The target was a DUF4082 domain-containing protein from Chloroflexi bacterium RBG_16_56_11.

Target sequence: MVTFGLSSIEGSADESPNYLNAMRFQNTAGTGNLVKLEILIDDISPTGNVRMGIYADNNGSPGSRLLDAGEVNVSNGWVGSSGLNLPVTQGTYYWLVFVLQSTNRVSGRTGQPANSHHWYYYAYNALPSPYNVNGTDHGSSDAQWAMRATVSVGP

Starting minibinder sequence: MKVTVEFEDEQGRRVEIEGSASEGPGAGRVFFFIKRVSVDGEPVPYRNILSALRSLRVPPGLSEAERIAAIRRQIRERVAERVAELERREARQ

Computed backbone of the complex, before any changes:
Amino acid sequence: MVTFGLSSIEGSADESPNYLNAMRFQNTAGTGNLVKLEILIDDISPTGNVRMGIYADNNGSPGSRLLDAGEVNVSNGWVGSSGLNLPVTQGTYYWLVFVLQSTNRVSGRTGQPANSHHWYYYAYNALPSPYNVNGTDHGSSDAQWAMRATVSVGP
Amino acid sequence: MKVTVEFEDEQGRRVEIEGSASEGPGAGRVFFFIKRVSVDGEPVPYRNILSALRSLRVPPGLSEAERIAAIRRQIRERVAERVAELERREARQ
């Protein structure tokens, strides 16, 4: 079991509900089956739920939805879904995505690649397909929220 | 952008919060990644940062949920004010 994503953080920031955040990562874990997807929560009073998913890379922007990992309750620490089943390829870029139901502090950092984080307004719901780079309040930056995926590397 | 803001906790101690501000959704909104907190000049260990934030002074008579909301709001507002001030200074340069 090997992970890819962001685990080396600067600190934590408040994130608003109803924004679909996508962070771009290269799968450095290996070719295999993606089995777990997690977000790092660090809030003074964690509340509500989070939905997470994985989107394909469309020439450096988030594209079609590959996986809807469903909803989990927010709690402090690494929180997410296991038992997932998404084939992934070493070296391929993927977008790790979440939307919060309520305001929570999420760990993260600045100083990541340009436009490796996108957001837009999306009322809390099951994840859409495709990701909408023309969505309301859409933006991008070099700051990323801490999410990670676990890959069961195959023979 | 590196930003430092100051508050008072429930015991009257000076709380300094240092972090990185980044552009966020909506007009005038920023993400503020809190990196360090100091109380009366003494660094707070990372695992104690949440406790230090929870102790910030807010108006009395609030429920727990209202206290948390007030803490979030005052940090957000002070950071946004400081960012705007820094940006005005850069524009004059």

Nothing here was measured; every structure and every outcome is a computed prediction.

Trial 1 made the change L50→A in the binder's first helix. It was computed to be about neutral, so the starting sequence remained the working design. Leucine had rested against the target's D42, D43 and I44, whereas alanine reached only I44. The contacts with the aspartates therefore seemed to contribute little.

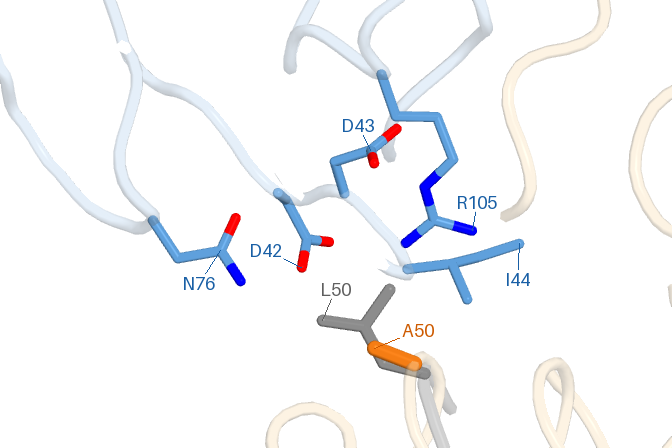
L50→A beside target D42, D43, I44, N76 and R105, with the old side chain in gray, the new one in orange and target residues in blue. Each close-up shows one of several predicted models, with close polar atoms joined by dashes; the discussion ignores those that don't recur across predictions.

In trial 2, I34→T in the binder's third strand was computed to be favorable and entered the working design. Both residues made a backbone-to-backbone hydrogen bond with target S12, and with threonine present, binder S20 also hydrogen-bonded to target E10. Threonine keeps isoleucine's strand-friendly β-branching but carries a hydroxyl, which may have better suited a position near the target's polar S12 and R105.

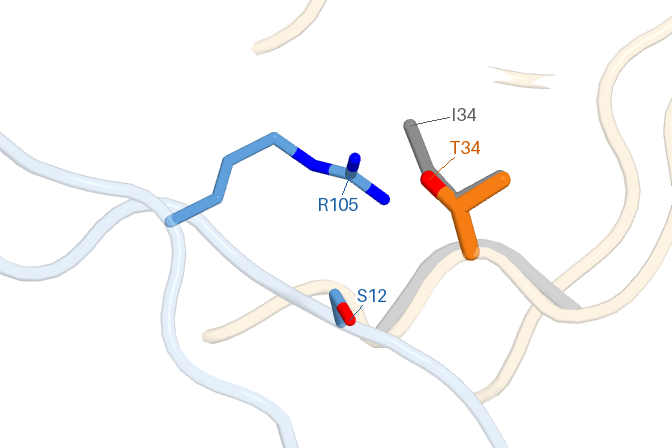
I34→T with target S12 and R105.

Trial 3, E23→I in the binder's second strand, was computed to be unfavorable and was dropped. Glutamate had only grazed target W119 and S141, and isoleucine made no lasting contact. Elsewhere, binder P25 lost target Y19, binder R29 settled against target Y19 and W119, and binder F33 reached target S107. The cost may have come from this rearrangement, or from a hydrophobic side chain left without a partner.

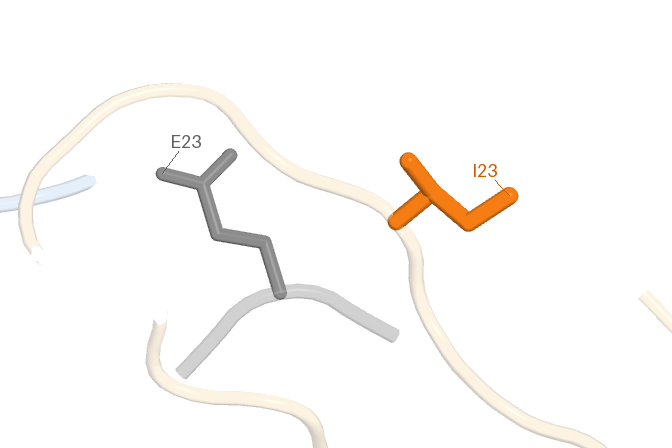
E23→I, with no target residue near enough to be drawn.

T34→L, in trial 4, was computed to be strongly unfavorable, and threonine stayed. The strand's backbone hydrogen bond to target S12 survived, and the only loss was binder L50's contact with target D42, which hardly explained so large an effect. Leucine has neither polarity nor β-branching, and both might have mattered here.

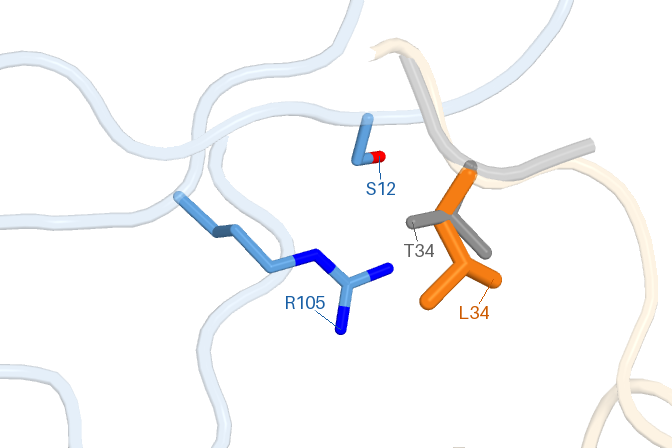
T34→L next to target S12 and R105.

Trial 5 introduced F33→H in the binder's third strand, a change computed to be highly unfavorable and not kept. Phenylalanine had covered a broad target patch formed by G11, S12, A13, G108, T110, A143 and W145. With histidine, the binder could not be placed reliably on the target. A smaller, more polar ring was probably a poor cover for this surface of small residues bordered by a tryptophan.

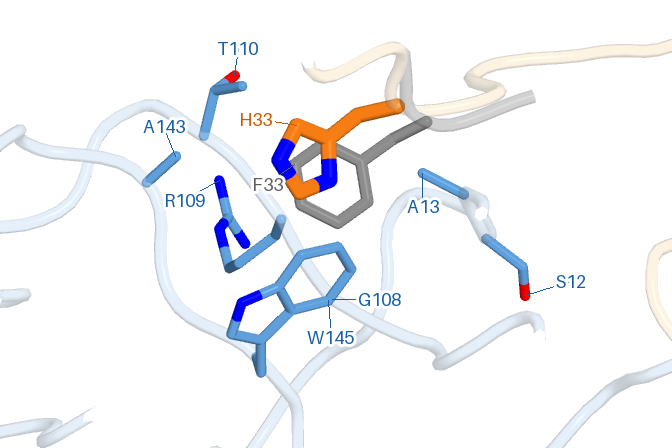
F33→H among target S12, A13, G108, R109, T110, A143 and W145.

For trial 6 the change was T34→V, which was computed to be unfavorable and left the working design as it was. The backbone hydrogen bond with target S12 again persisted. Valine has nearly the shape of threonine, with a methyl in place of the hydroxyl, so the comparison pointed to polarity as the useful feature at this strand position.

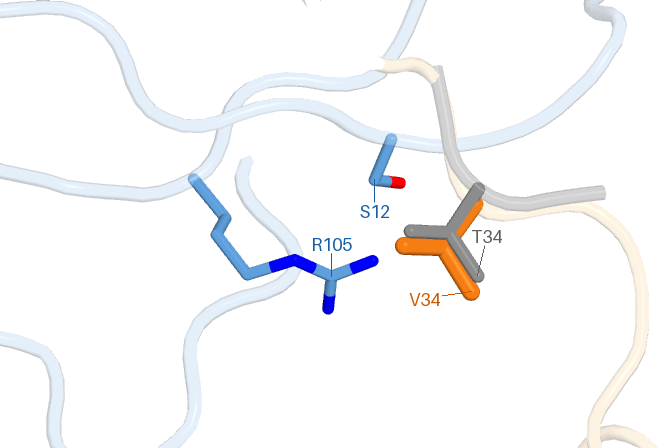
T34→V alongside target S12 and R105.

Trial 7 tested T34→Q, computed to make no real difference, so threonine was retained. Glutamine preserved the backbone bond to target S12 and added a hydrogen bond to target R105, with no net benefit. The polar threonine and glutamine had both fared better than isoleucine, valine and leucine, suggesting that polarity counted for more than shape here.

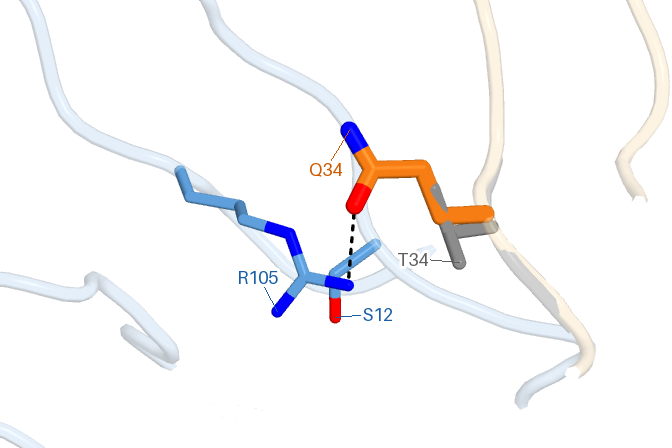
T34→Q with target S12 and R105 nearby.

In trial 8, L53→F in the binder's first helix was computed to be very unfavorable and was discarded. Leucine had leaned on target I44, but phenylalanine left it and merely brushed target R105. Binder I68 also lost target S45. The rigid ring apparently could not take leucine's place without shifting the helices against this target loop.

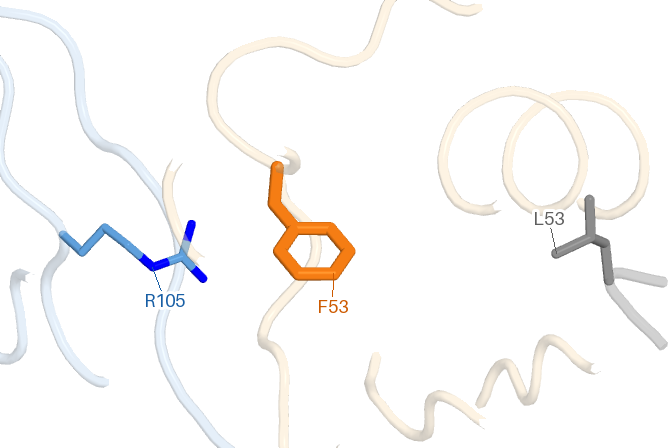
L53→F near target R105, with the old binder superimposed on the new pose.

Trial 9 placed L50→M in the same helix; it was computed to be unfavorable, and leucine stayed. Methionine kept target D43 and I44 and exchanged D42 for R105, while binder Y46 gained a hydrogen bond to target D42. However, binder L53 came off target I44, and binder I68 came off target S45. Since alanine had been tolerated without touching D42, these neighboring losses were the likelier cause.

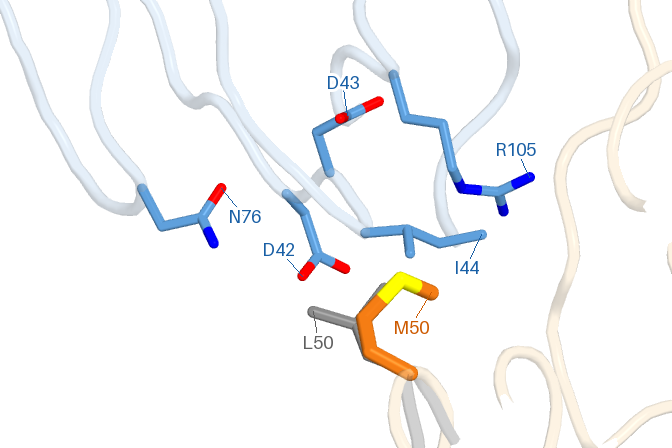
L50→M surrounded by target D42, D43, I44, N76 and R105.

L50→F, the change in trial 10, was computed to be unfavorable too and was set aside. Phenylalanine touched target D43, I44 and R105 and brought the same gains and losses as methionine, while binder R54 additionally lost its hydrogen bond to the backbone of target I44. Position 50 seemed able to shrink, but not to grow without loosening its neighbors' hold.

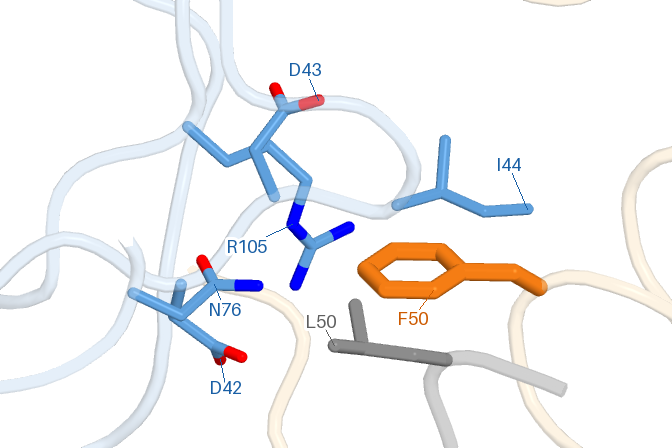
L50→F with target D42, D43, I44, N76 and R105.

Trial 11, R54→I in the binder's first helix, was computed to be strongly unfavorable, so arginine remained. It had both lain against target I44 and hydrogen-bonded to that residue's backbone. The variant gave no trustworthy bound arrangement from which to read new contacts. Isoleucine lacks arginine's reach, side-chain hydrogen-bond donors and positive charge, any of which could have mattered beside this acidic loop.

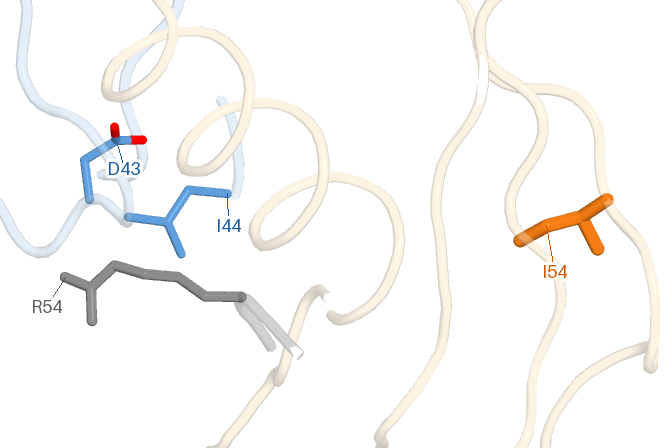
R54→I by target D43 and I44, with the variant superimposed on the earlier design's pose.

In trial 12, I68→L in the binder's second helix was computed to be unfavorable and was not adopted. Isoleucine had contacted target I44 and S45, whereas leucine held only I44, and binder L53 lost its own contact with that residue. Because the side chains are isomers, the difference probably lay in how their branching fitted the loop.

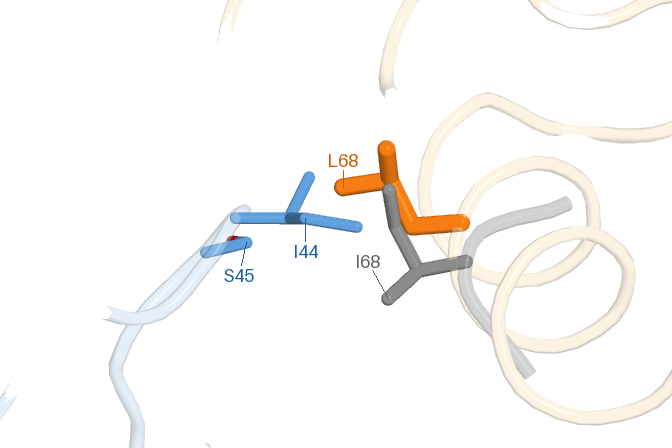
I68→L against target I44 and S45.

Trial 13 brought F33→W to the binder's third strand. The change was computed to be favorable and joined T34 in the working design. Tryptophan retained target S12, A13, G108, A143 and W145 but gave up G11 and T110. Meanwhile, target E10 traded its hydrogen bond with binder S20 for a salt bridge with binder K35. Taken with the histidine result, this suggested that the patch preferred a large, mostly hydrophobic ring, although the salt bridge may also have contributed.

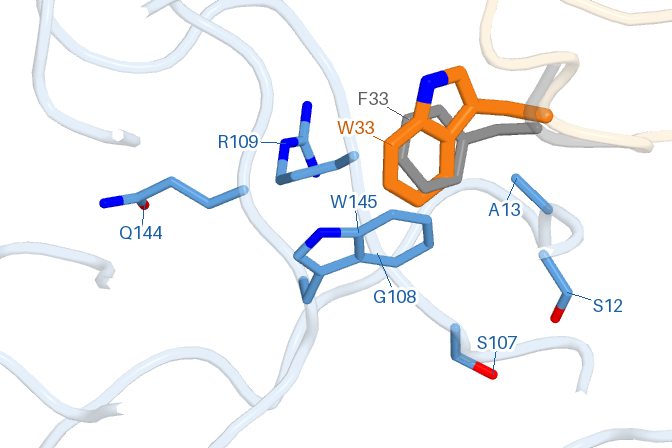
F33→W among target S12, A13, S107, G108, R109, Q144 and W145.

L53→W, in trial 14, was computed to be unfavorable, leaving leucine in the first helix. Tryptophan still touched target I44, as leucine had, but binder I71 no longer did. Both aromatics tried at this position had cost a contact from the second helix, consistent with limited room around target I44.

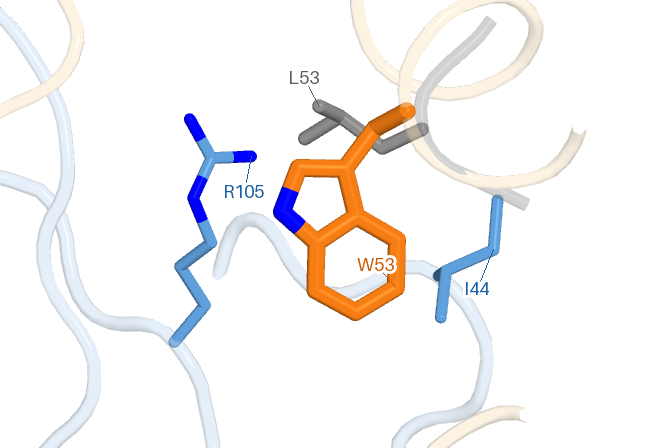
L53→W beside target I44 and R105.

Trial 15 reversed a charge in a binder loop with R29→D, which was computed to be unfavorable and was rejected. Arginine had hydrogen-bonded to target S16, while aspartate found no stable partner. It was probably too short, and its negative charge may have been unwelcome near the target's D14 and E15.

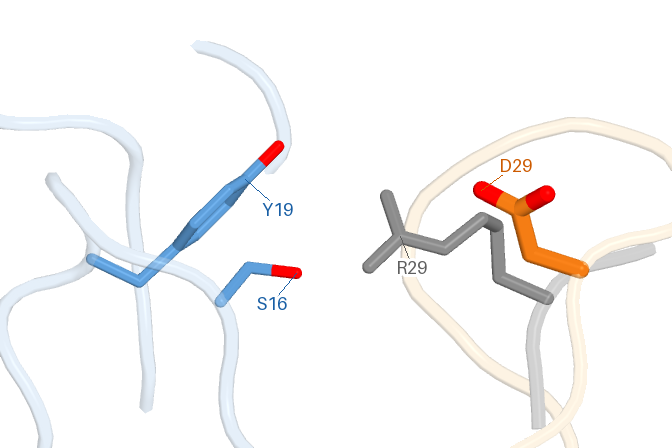
R29→D with target S16 and Y19.

In trial 16, R72→H in the binder's second helix was computed to be unfavorable by a wide margin, and arginine was kept. Arginine had packed against target D14 and T103 and formed salt bridges with D14 and D43. Histidine preserved that packing and added target R105, but the salt bridges became hydrogen bonds. New contacts from binder F31 to target H117 and W119 did not compensate. Histidine is mostly uncharged at neutral pH, so the aspartates likely needed a full positive charge.

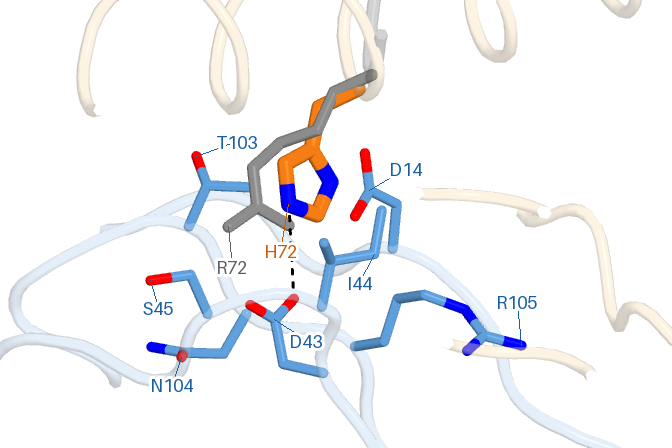
R72→H amid target D14, D43, I44, S45, T103, N104 and R105.

Trial 17 made the change F31→L in the binder's third strand. It was computed to be favorable and was carried forward with W33 and T34. Phenylalanine had contacted target E15 and W145, and leucine kept only W145. No new contact accounted for the gain. Perhaps the smaller side chain fitted more easily beside binder W33, or moving a ring away from the acidic E15 helped.

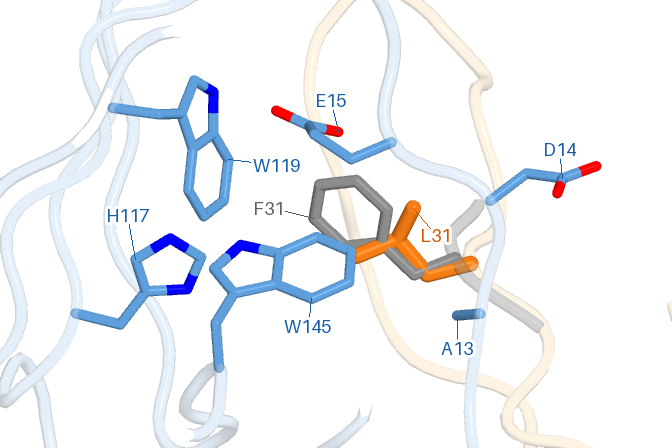
F31→L with target A13, D14, E15, H117, W119 and W145.

G24→F, made in a binder loop in trial 18, was computed to be unfavorable, so glycine stayed. Glycine had scarcely reached target W119, whereas phenylalanine lay against both W119 and S141. At target Y19, binder R29 took the place of binder P25. The same exchange had accompanied E23→I, hinting that the loop's original shape, perhaps dependent on glycine's backbone freedom, was worth more than the added packing.

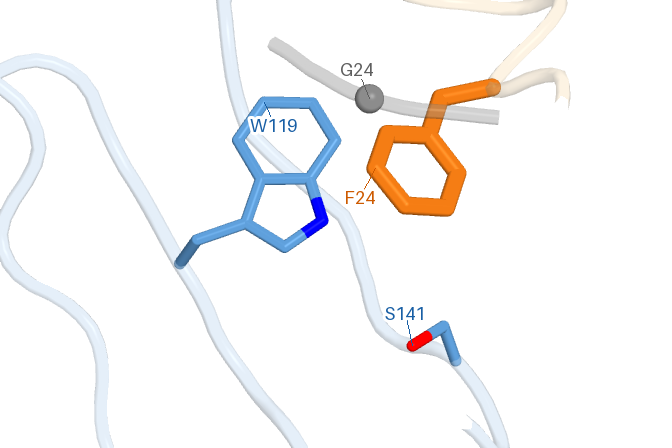
G24→F near target W119 and S141, with the old binder superimposed on the new pose.

The best design overall carried F31→L + F33→W + I34→T. It was computed to be far more favorable than the start, and its interface was predicted with confidence.

Final sequence: MKVTVEFEDEQGRRVEIEGSASEGPGAGRVLFWTKRVSVDGEPVPYRNILSALRSLRVPPGLSEAERIAAIRRQIRERVAERVAELERREARQ

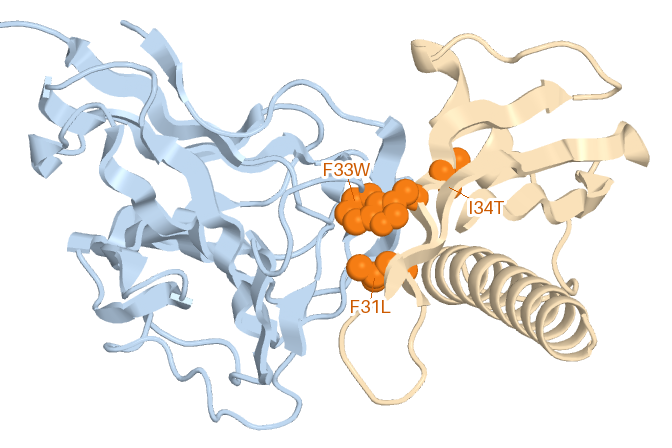
The whole final complex, with the target in pale blue, the binder in pale orange and the side chains that differ from the start as orange spheres.

Against this target, the predictions favored a binder strand hydrogen-bonded through its backbone to target S12. Binder position 33 did best with a large aromatic, tryptophan, over the target's A13, G108, A143 and W145. Position 34 preferred a polar threonine or glutamine, and position 31 did better with leucine than phenylalanine against target W145, at least with W33 present.

On the binder's helices, the predictions favored aliphatic L50, L53, I68 and I71 gathered around target I44, although alanine sufficed at 50 and position 71 was never varied. They also favored binder arginines at 54 for the backbone of target I44, at 72 for target D14 and D43, and at 29, which in the final model engaged target D14, E15 and S16.

The changes to avoid, by these predictions, were histidine at binder position 33, aliphatic residues at 34, bulkier or longer side chains at 50 and 53, leucine at 68, loss of those arginines, and hydrophobic replacements at 23 or 24 that drew binder P25 off target Y19. Added contacts alone were a poor guide, and the computed results generally favored side chains that suited the local charge and shape while leaving their neighbors' packing intact.